Reading a minibinder interface, one swap at a time

The surface this binder covers on its target, an ester cyclase, has two parts. One is a strand and its flanking loops near the start of the chain. The other is a patch of helices and loops from further along. The binder is a 69-residue miniprotein. All structures and binding outcomes here are computed, not measured.

Target sequence: MRISRFERRGTGMHFEWQDSPAASWLSRNARKVRRSRSSLRLSNCIHPPEKRNATVIRGNMDAESGWEPRRGAFRVPKALAEGGGDSMSVEENLRVIEAAQKALNDRDLDRFETLHLNSVVQRDPQNPQGIKGPKAIRASLTPFLKAFPDIRLVTETQFGAGDWVTQLGHMRGTNTGPLEMPGGPTIPATNKSVRMPVALIAKLEGGKFAEINLYFDQAGLMTQLGLTPQGPPQRKP

Starting binder: GADATLADLQRRFRAIGSPDYARLASSLRARDDGDNIVVTGEFRGRAFRLTAPKDADDIFMTLMERLNA

Folding the sequences together gives this model.
Amino acid sequence: MRISRFERRGTGMHFEWQDSPAASWLSRNARKVRRSRSSLRLSNCIHPPEKRNATVIRGNMDAESGWEPRRGAFRVPKALAEGGGDSMSVEENLRVIEAAQKALNDRDLDRFETLHLNSVVQRDPQNPQGIKGPKAIRASLTPFLKAFPDIRLVTETQFGAGDWVTQLGHMRGTNTGPLEMPGGPTIPATNKSVRMPVALIAKLEGGKFAEINLYFDQAGLMTQLGLTPQGPPQRKP
Amino acid sequence: GADATLADLQRRFRAIGSPDYARLASSLRARDDGDNIVVTGEFRGRAFRLTAPKDADDIFMTLMERLNA
Repeated sequence: MRISRFERRGTGMHFEWQDSPAASWLSRNARKVRRSRSSLRLSNCIHPPEKRNATVIRGNMDAESGWEPRRGAFRVPKALAEGGGDSMSVEENLRVIEAAQKALNDRDLDRFETLHLNSVVQRDPQNPQGIKGPKAIRASLTPFLKAFPDIRLVTETQFGAGDWVTQLGHMRGTNTGPLEMPGGPTIPATNKSVRMPVALIAKLEGGKFAEINLYFDQAGLMTQLGLTPQGPPQRKP
Repeated sequence: GADATLADLQRRFRAIGSPDYARLASSLRARDDGDNIVVTGEFRGRAFRLTAPKDADDIFMTLMERLNA
């Protein structure tokens, strides 16, 4: 029986490296030595608490009470909500954007693609002219996933009106993979962690993304990585 | 169960599109162990084990964080 004693009473996760074969038998003997508190694989400090909360702060916005105090401030007309056949409620559209974030965080990119119309256009700081189609949008993720294999999107606030939704939050991750830059060299991992505010404003049609606008500070991201844009390097005698 | 967790982890690691993570995905094994799932594998030449409750949330992200720490 090899159930580790490092596990809390069924409430947490316990991670450990199992070194080379030689270290493997040391690990078995270390089991007898591990009564001391020294053996640390930091396994006890790594779980992000907010991960547990899919319960997230969204409960705080259930009533949207924060901004509904104004009568007639703004309301989607009932006819608009029911017309069109393909019209979706704000709540249904918010579930779509939540599903897209979850799909990205789960690396379920097939699911992520299905949430987009074939005609979708996304604009973002790296593609201000827009990229078109679900496959192109998916392909644009690959450099980020390689550079930040642990990247995670976190929603702090979201709301919608009509066919539009807004999601405010941040991206976090650690640069443990190579940075592949178009037209430039591949830059080795910096091992720096980043937390970058992200705003997403999207239009949905028929429960799928029709237009996506992403906003984040690209220069700020490079600064957090300890990188600056570089000109042509050298001189040539 | 462990089989579904394993398949899900393998799909997610392969989606990253990197040879390192594809090899990781192929090396993964998972088994039920009482109220826990035990996941083992190899990443960049190092073997590892994660023990997680069966109802654990986000085993994938925990592995990503630990493997890249």

In the starting model, the binder's third strand pairs through its backbone with target His14, Glu16 and Gln18. Its first two helices face the patch around target Arg107 and Pro149, and its third helix spans both regions. Every swap is in the binder, and each variant is compared with the template, the best design so far.

Q: Would Arg46Lys, in the third strand, hurt how this binder sticks to the target?

A: No, it is predicted to have little effect. Arginine lies against target Trp17 and forms a salt bridge with Asp19. Lysine keeps only the Trp17 contact, which suggests that the bridge is dispensable here. The template stays.

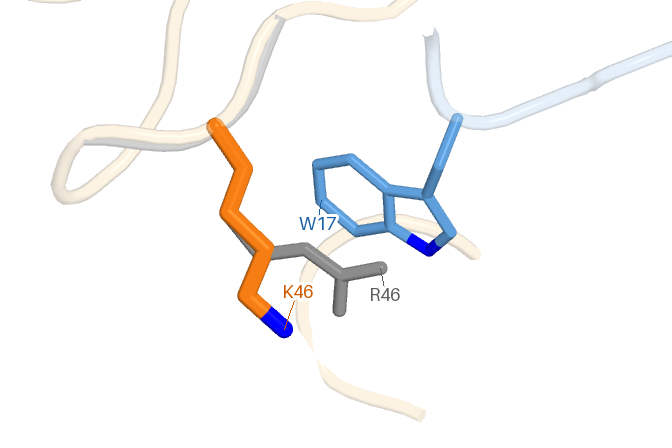
Arg46Lys beside target Trp17, with the old side chain gray, the new one orange and target residues blue. These views use one predicted model apiece and draw its polar contacts as dashes; some don't hold up in repeat predictions, and the text doesn't count them.

Q: Can anyone say whether Leu63Glu/Arg66Tyr, in the third helix, is likely to harm the interaction?

A: Yes, it likely harms it badly. Both original residues rest on target Phe15, and the variant cannot be placed on the target with confidence. Putting a charged glutamate against an aromatic ring is a plausible cause, but we cannot separate the two swaps.

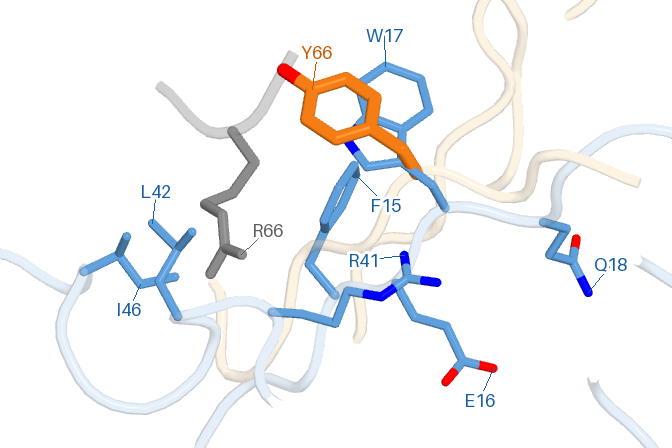
Arg66Tyr laid onto the template's pose, near target Phe15, Glu16, Trp17 and Gln18.

Q: For binding, is Ala52Leu, in the third strand, an upgrade or a downgrade?

A: A large predicted upgrade. Both side chains touch target Met13, but leucine offers that flexible, greasy residue more nonpolar surface, which may explain the gain. As the binder shifts, its Phe60 reaches target Asp106 and its Glu65 pairs with target Arg152, while contacts with target Asp150 and Thr176 drop away. This becomes the template.

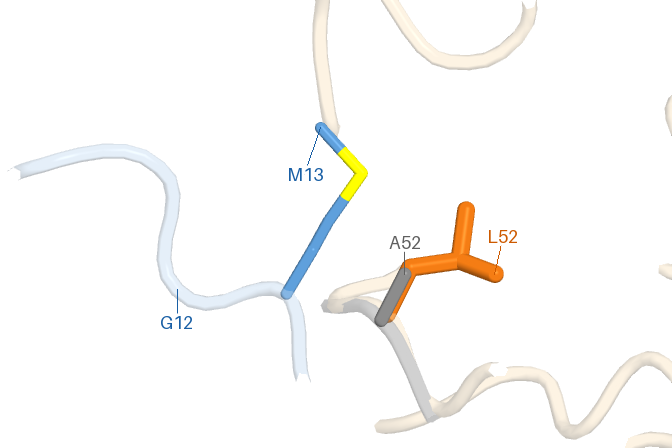
Ala52Leu with target Gly12 and Met13.

Q: Would Thr62His, in the third helix, weaken the binder's hold?

A: No, it is predicted to help. Histidine, like threonine, leans on target Met13, and the pose adjusts. Its broader ring may cover the methionine better, though the contacts alone do not settle that. His62 joins Leu52 in the template.

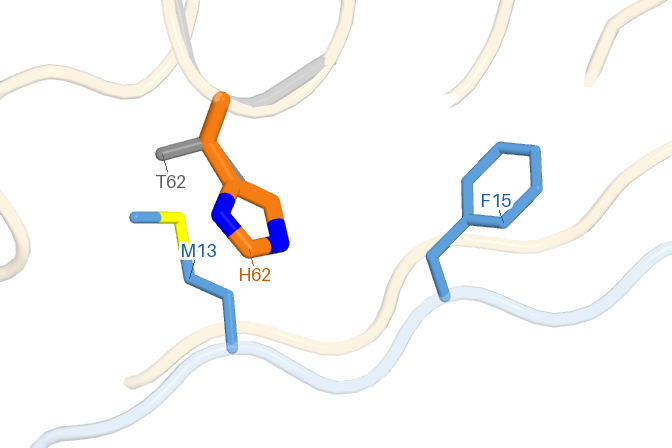
Thr62His with target Met13 and Phe15.

Q: Is Thr5Val/Ile16Leu, in the first helix, likely to harm the interaction?

A: Yes, the predicted harm is large. Position 5 has no lasting target contact either way. Ile16 touches target Arg107 and Pro149, whereas leucine reaches only Arg107, and binder Arg12 loses its salt bridge to target Asp108. Isoleucine's branching may fit better, although the swap at position 5 could contribute too.

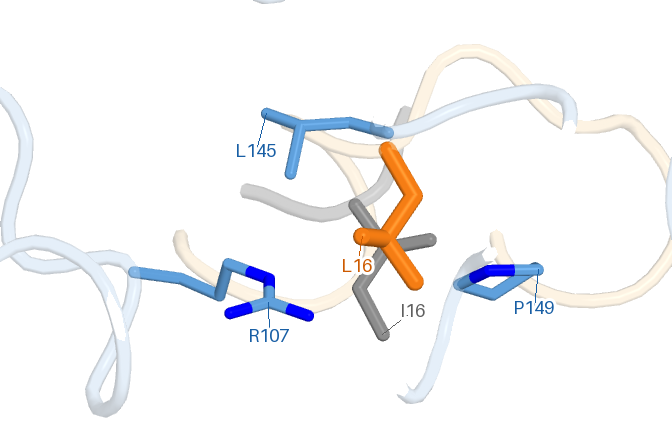
Ile16Leu with target Arg107, Leu145 and Pro149.

Q: Is Ala56Ser, in the loop before the third helix, a step up or down?

A: Neither; the prediction is a sideways move. Alanine sits against target Met13, and the more polar serine only grazes it. Binder His62 picks up target Arg8, while binder Met61 lets go of target Asn105. These small changes may cancel, and we keep alanine.

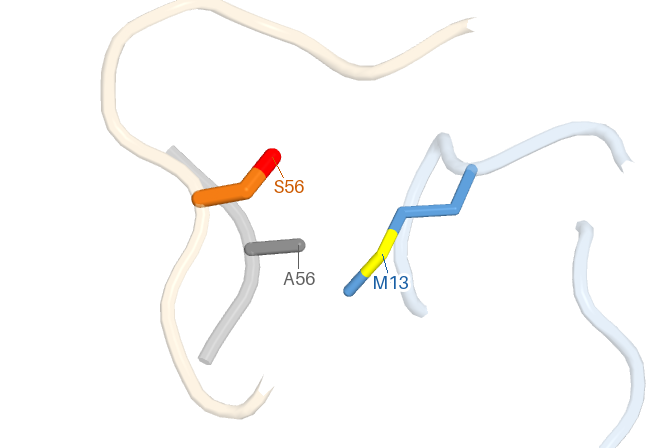
Ala56Ser beside target Met13.

Q: Would Asp3Trp, near the start of the first helix, hurt binding?

A: Yes, it is predicted to hurt a great deal. Neither residue holds on to the target, so no direct contact explains this. The pose shifts, costing the binder its salt bridges to target Asp108 and Lys102 and its Ile16 contact with target Arg107. Aspartate often stabilizes the start of a helix, so the effect may pass through the binder's own fold.

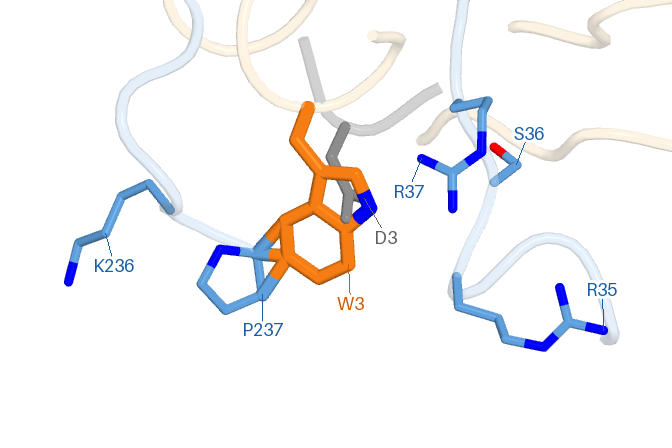
Asp3Trp with target Arg35, Ser36, Arg37, Lys236 and Pro237.

Q: Should we expect Tyr21Arg, in the second helix, to harm the interaction?

A: Yes, it likely does. Both residues touch target Pro149, and binder Pro53 even gains a contact with target Met13. Aromatic rings stack well against proline, however, and a flexible, charged arginine is probably a poorer partner.

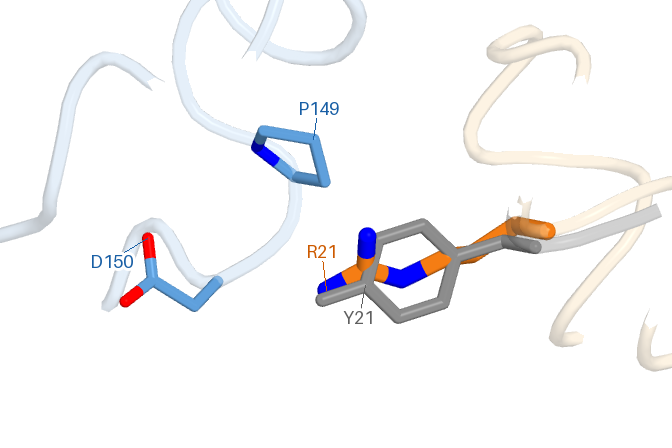
Tyr21Arg with target Pro149 and Asp150.

Q: Is Ile59Gln, early in the third helix, an upgrade or a downgrade?

A: A steep downgrade in the prediction. Isoleucine only brushes target Met13, while glutamine meets target Phe6 with the binder docked in a different way. Perhaps isoleucine supports the binder's own core, a job that suits a polar amide poorly.

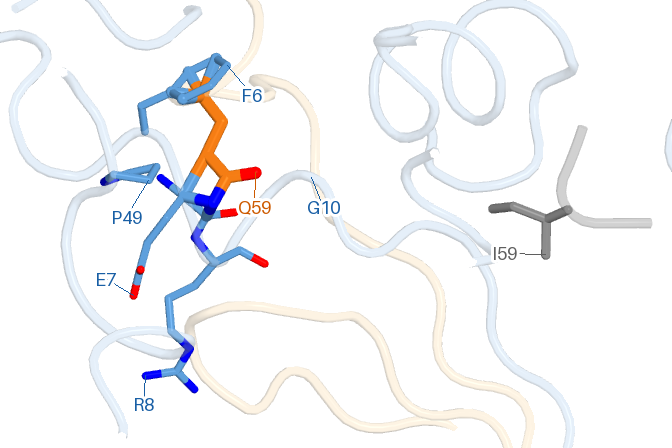
Ile59Gln with target Phe6, Glu7, Arg8, Gly10 and Pro49.

Q: Would Phe48Ile, in the third strand, loosen the binder's grip?

A: Yes, considerably, by prediction. Isoleucine still touches target Phe15 and Trp17, but the binder moves and loses salt bridges to target Asp108 and Asp19. A smaller, branched side chain probably cannot match the fit of a flat ring against two aromatic partners.

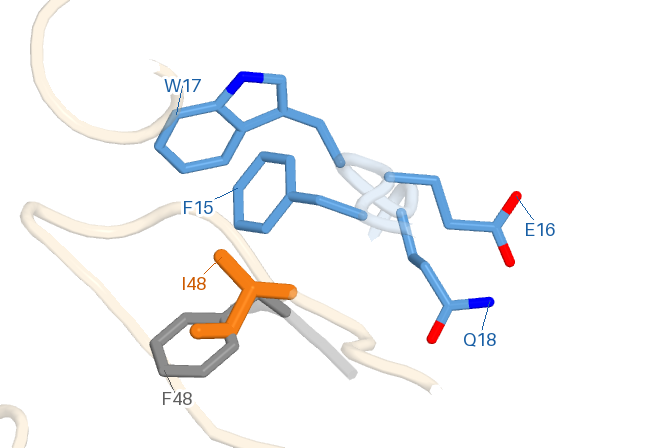
Phe48Ile with target Phe15, Glu16, Trp17 and Gln18.

Q: Who can tell whether Phe60Arg, in the third helix, is likely to do harm?

A: It likely does, and severely. Phenylalanine lies against target Asp106 and Arg107. Arginine makes a hydrogen bond to the backbone of target Asn105, but brings its positive charge close to Arg107. Binder Arg12 and Ala15 also lose their packing with target Arg107 and Leu109, respectively. Repulsion and lost packing appear to outweigh the new bond.

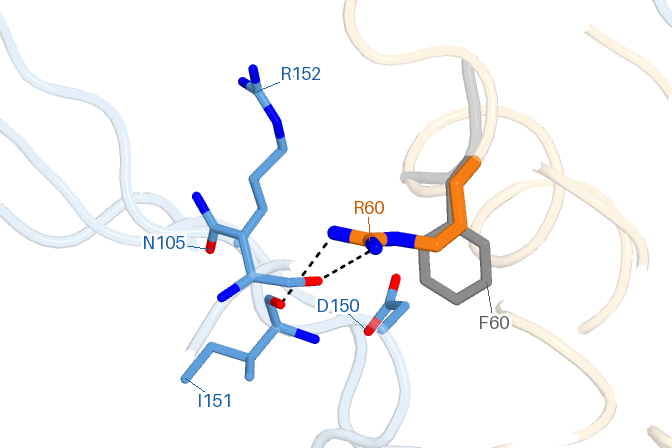
Phe60Arg with target Asn105, Asp150, Ile151 and Arg152.

Q: Is Ala4Gly/Gly17Asp, in the first helix and the loop after it, a gain or a loss?

A: A large predicted loss. Position 4 makes no persistent target contact. Gly17 scarcely reaches target Lys146, whereas aspartate touches both Thr142 and Lys146, but binder Ile16 comes off target Arg107. Glycine tends to loosen helices and ease tight turns, so either swap could disturb the backbone.

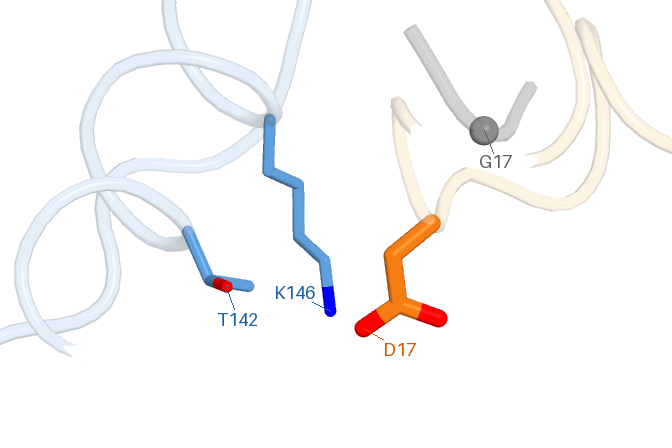
Gly17Asp with target Thr142 and Lys146.

Q: Would Arg12Lys, in the first helix, hurt binding?

A: Yes, it is predicted to hurt. Arginine hydrogen-bonds to the backbone of target Asp106, rests on Arg107 and forms a salt bridge with Asp108. Lysine touches Asp106 and Arg107 but makes neither polar link. The charge is unchanged, so the reach and multiple donors of the guanidinium group seem to matter.

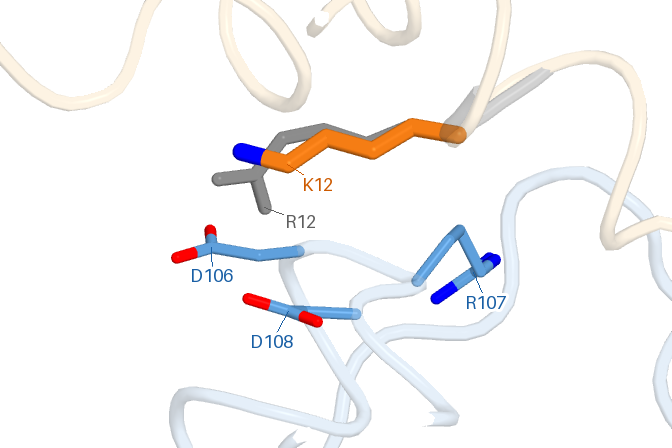
Arg12Lys with target Asp106, Arg107 and Asp108.

Q: Is Leu50Ala/Leu52Val, in the third strand, likely to damage the interaction?

A: Yes, the expected damage is heavy. The smaller residues still touch target Phe15 and Met13, respectively, but offer less nonpolar surface. The pose shifts, and salt bridges to target Asp108 and Lys102 go, although one forms with Asp106. This fits the earlier benefit of leucine at 52, without telling us which swap costs more.

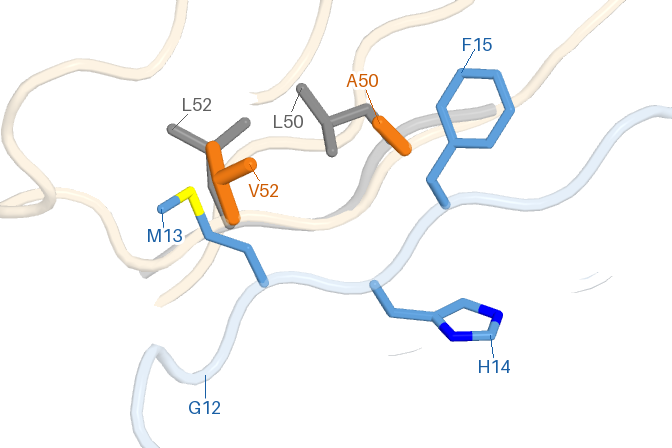
Leu50Ala/Leu52Val with target Gly12, Met13, His14 and Phe15.

Q: Is Arg31Lys, in the first strand, an upgrade or a downgrade?

A: Neither; predicted binding is about the same. Neither side chain keeps a contact with the target, and the charge is preserved, so there is little to gain or lose despite a shift in pose. The template keeps arginine.

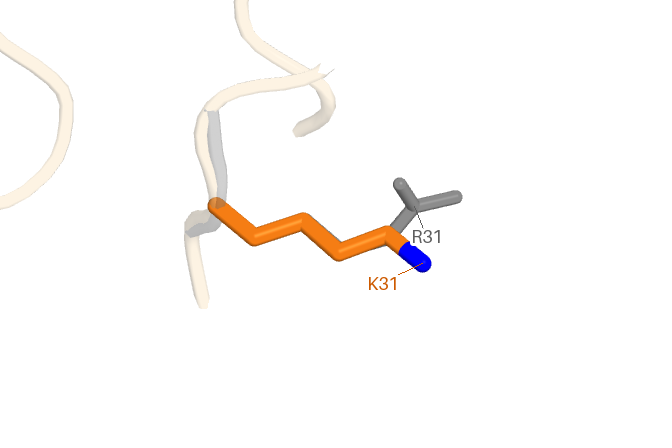
Arg31Lys, with no target residue near enough to be drawn.

Q: Would Asp57Asn/Arg66Ala, in the third helix and the loop before it, hurt binding?

A: No, it should actually help, according to the prediction. Position 57 only skims target Met13 before and after. Arg66 touches target Phe15, while alanine touches both Phe15 and Phe6. Binder His62 gains target Glu7, and binder Arg46 meets target Arg2 despite their like charges. A small side chain may let the target's opening loop settle closer, but removing the charge at 57 could also help. Both swaps enter the template.

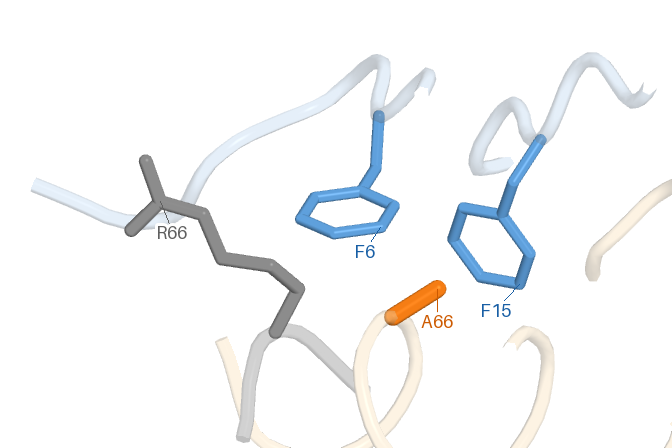
Arg66Ala with target Phe6 and Phe15.

Q: Can you judge whether Arg12Lys/Pro53Tyr, in the first helix and third strand, is likely to do harm?

A: Yes, the predicted harm is severe. Proline touches target Gly12; tyrosine adds a backbone hydrogen bond there and contacts Met13 and His14. Yet the binder adopts another pose, with Lys12 against target Tyr215 instead of the Asp106 to Asp108 stretch. Arg12Lys was already unfavorable alone, so tyrosine's own effect remains unknown.

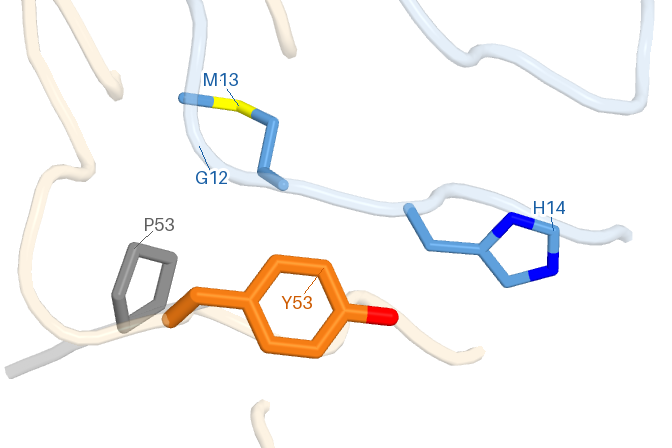
Pro53Tyr with target Gly12, Met13 and His14.

Q: Is Arg49Tyr, in the third strand, a step up or down?

A: A step down, as modelled. Both residues keep the backbone bond to target Glu16 and touch Gln18. Tyrosine gives up target Arg28, but adds packing with Glu16 and Ser27 and another hydrogen bond to Glu16. These contacts do not explain the decline, though losing a positive charge near a glutamate might.

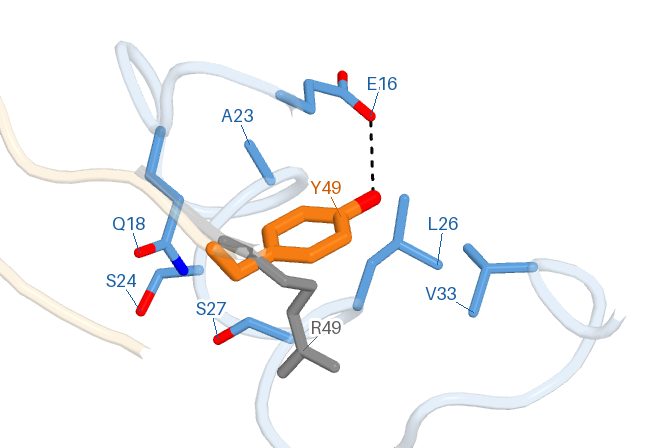
Arg49Tyr with nearby target residues, including Glu16, Gln18 and Ser27.

The best design overall carries Ala52Leu/Asp57Asn/Thr62His/Arg66Ala. It is predicted to bind far better than the starting binder, with a confidently modelled interface.

Final binder: GADATLADLQRRFRAIGSPDYARLASSLRARDDGDNIVVTGEFRGRAFRLTLPKDANDIFMHLMEALNA

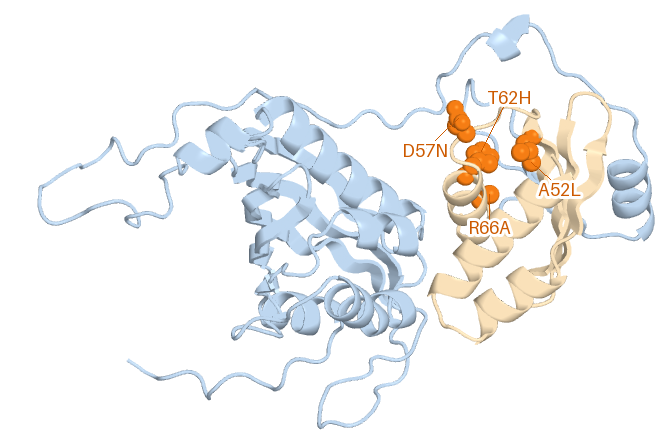
The final complex, with the target pale blue, the binder pale orange and the side chains changed from the start as orange spheres.

So what does this target want? Along its strand, the predictions favor backbone pairing through binder positions 47, 49 and 51, backed by nonpolar cover. Binder Phe48, Leu50, Leu63 and Leu67 gather around target Phe15 and Trp17, with the aromatic ring at 48 preferred to isoleucine. Target Met13 favors leucine at 52 and histidine at 62. Alanine suits 66, at least together with Asn57, and arginine does better than tyrosine at 49.

On the other patch, the predictions favor binder Arg12 for its bonds to target Asp106 and Asp108, Phe60 against target Arg107, and Tyr21 against target Pro149. Ile16 is probably worth keeping too, though it was changed only in a pair. Binder positions 31, 46 and 56 tolerate the mild swaps tried.

The predictions argue against shrinking the strand's hydrophobic side chains, replacing the interface's aromatic rings with arginine, and treating lysine as a substitute for Arg12. They also advise care with binder Asp3 and Ile59, where a swap can be costly even though the original residue has little or no contact with the target.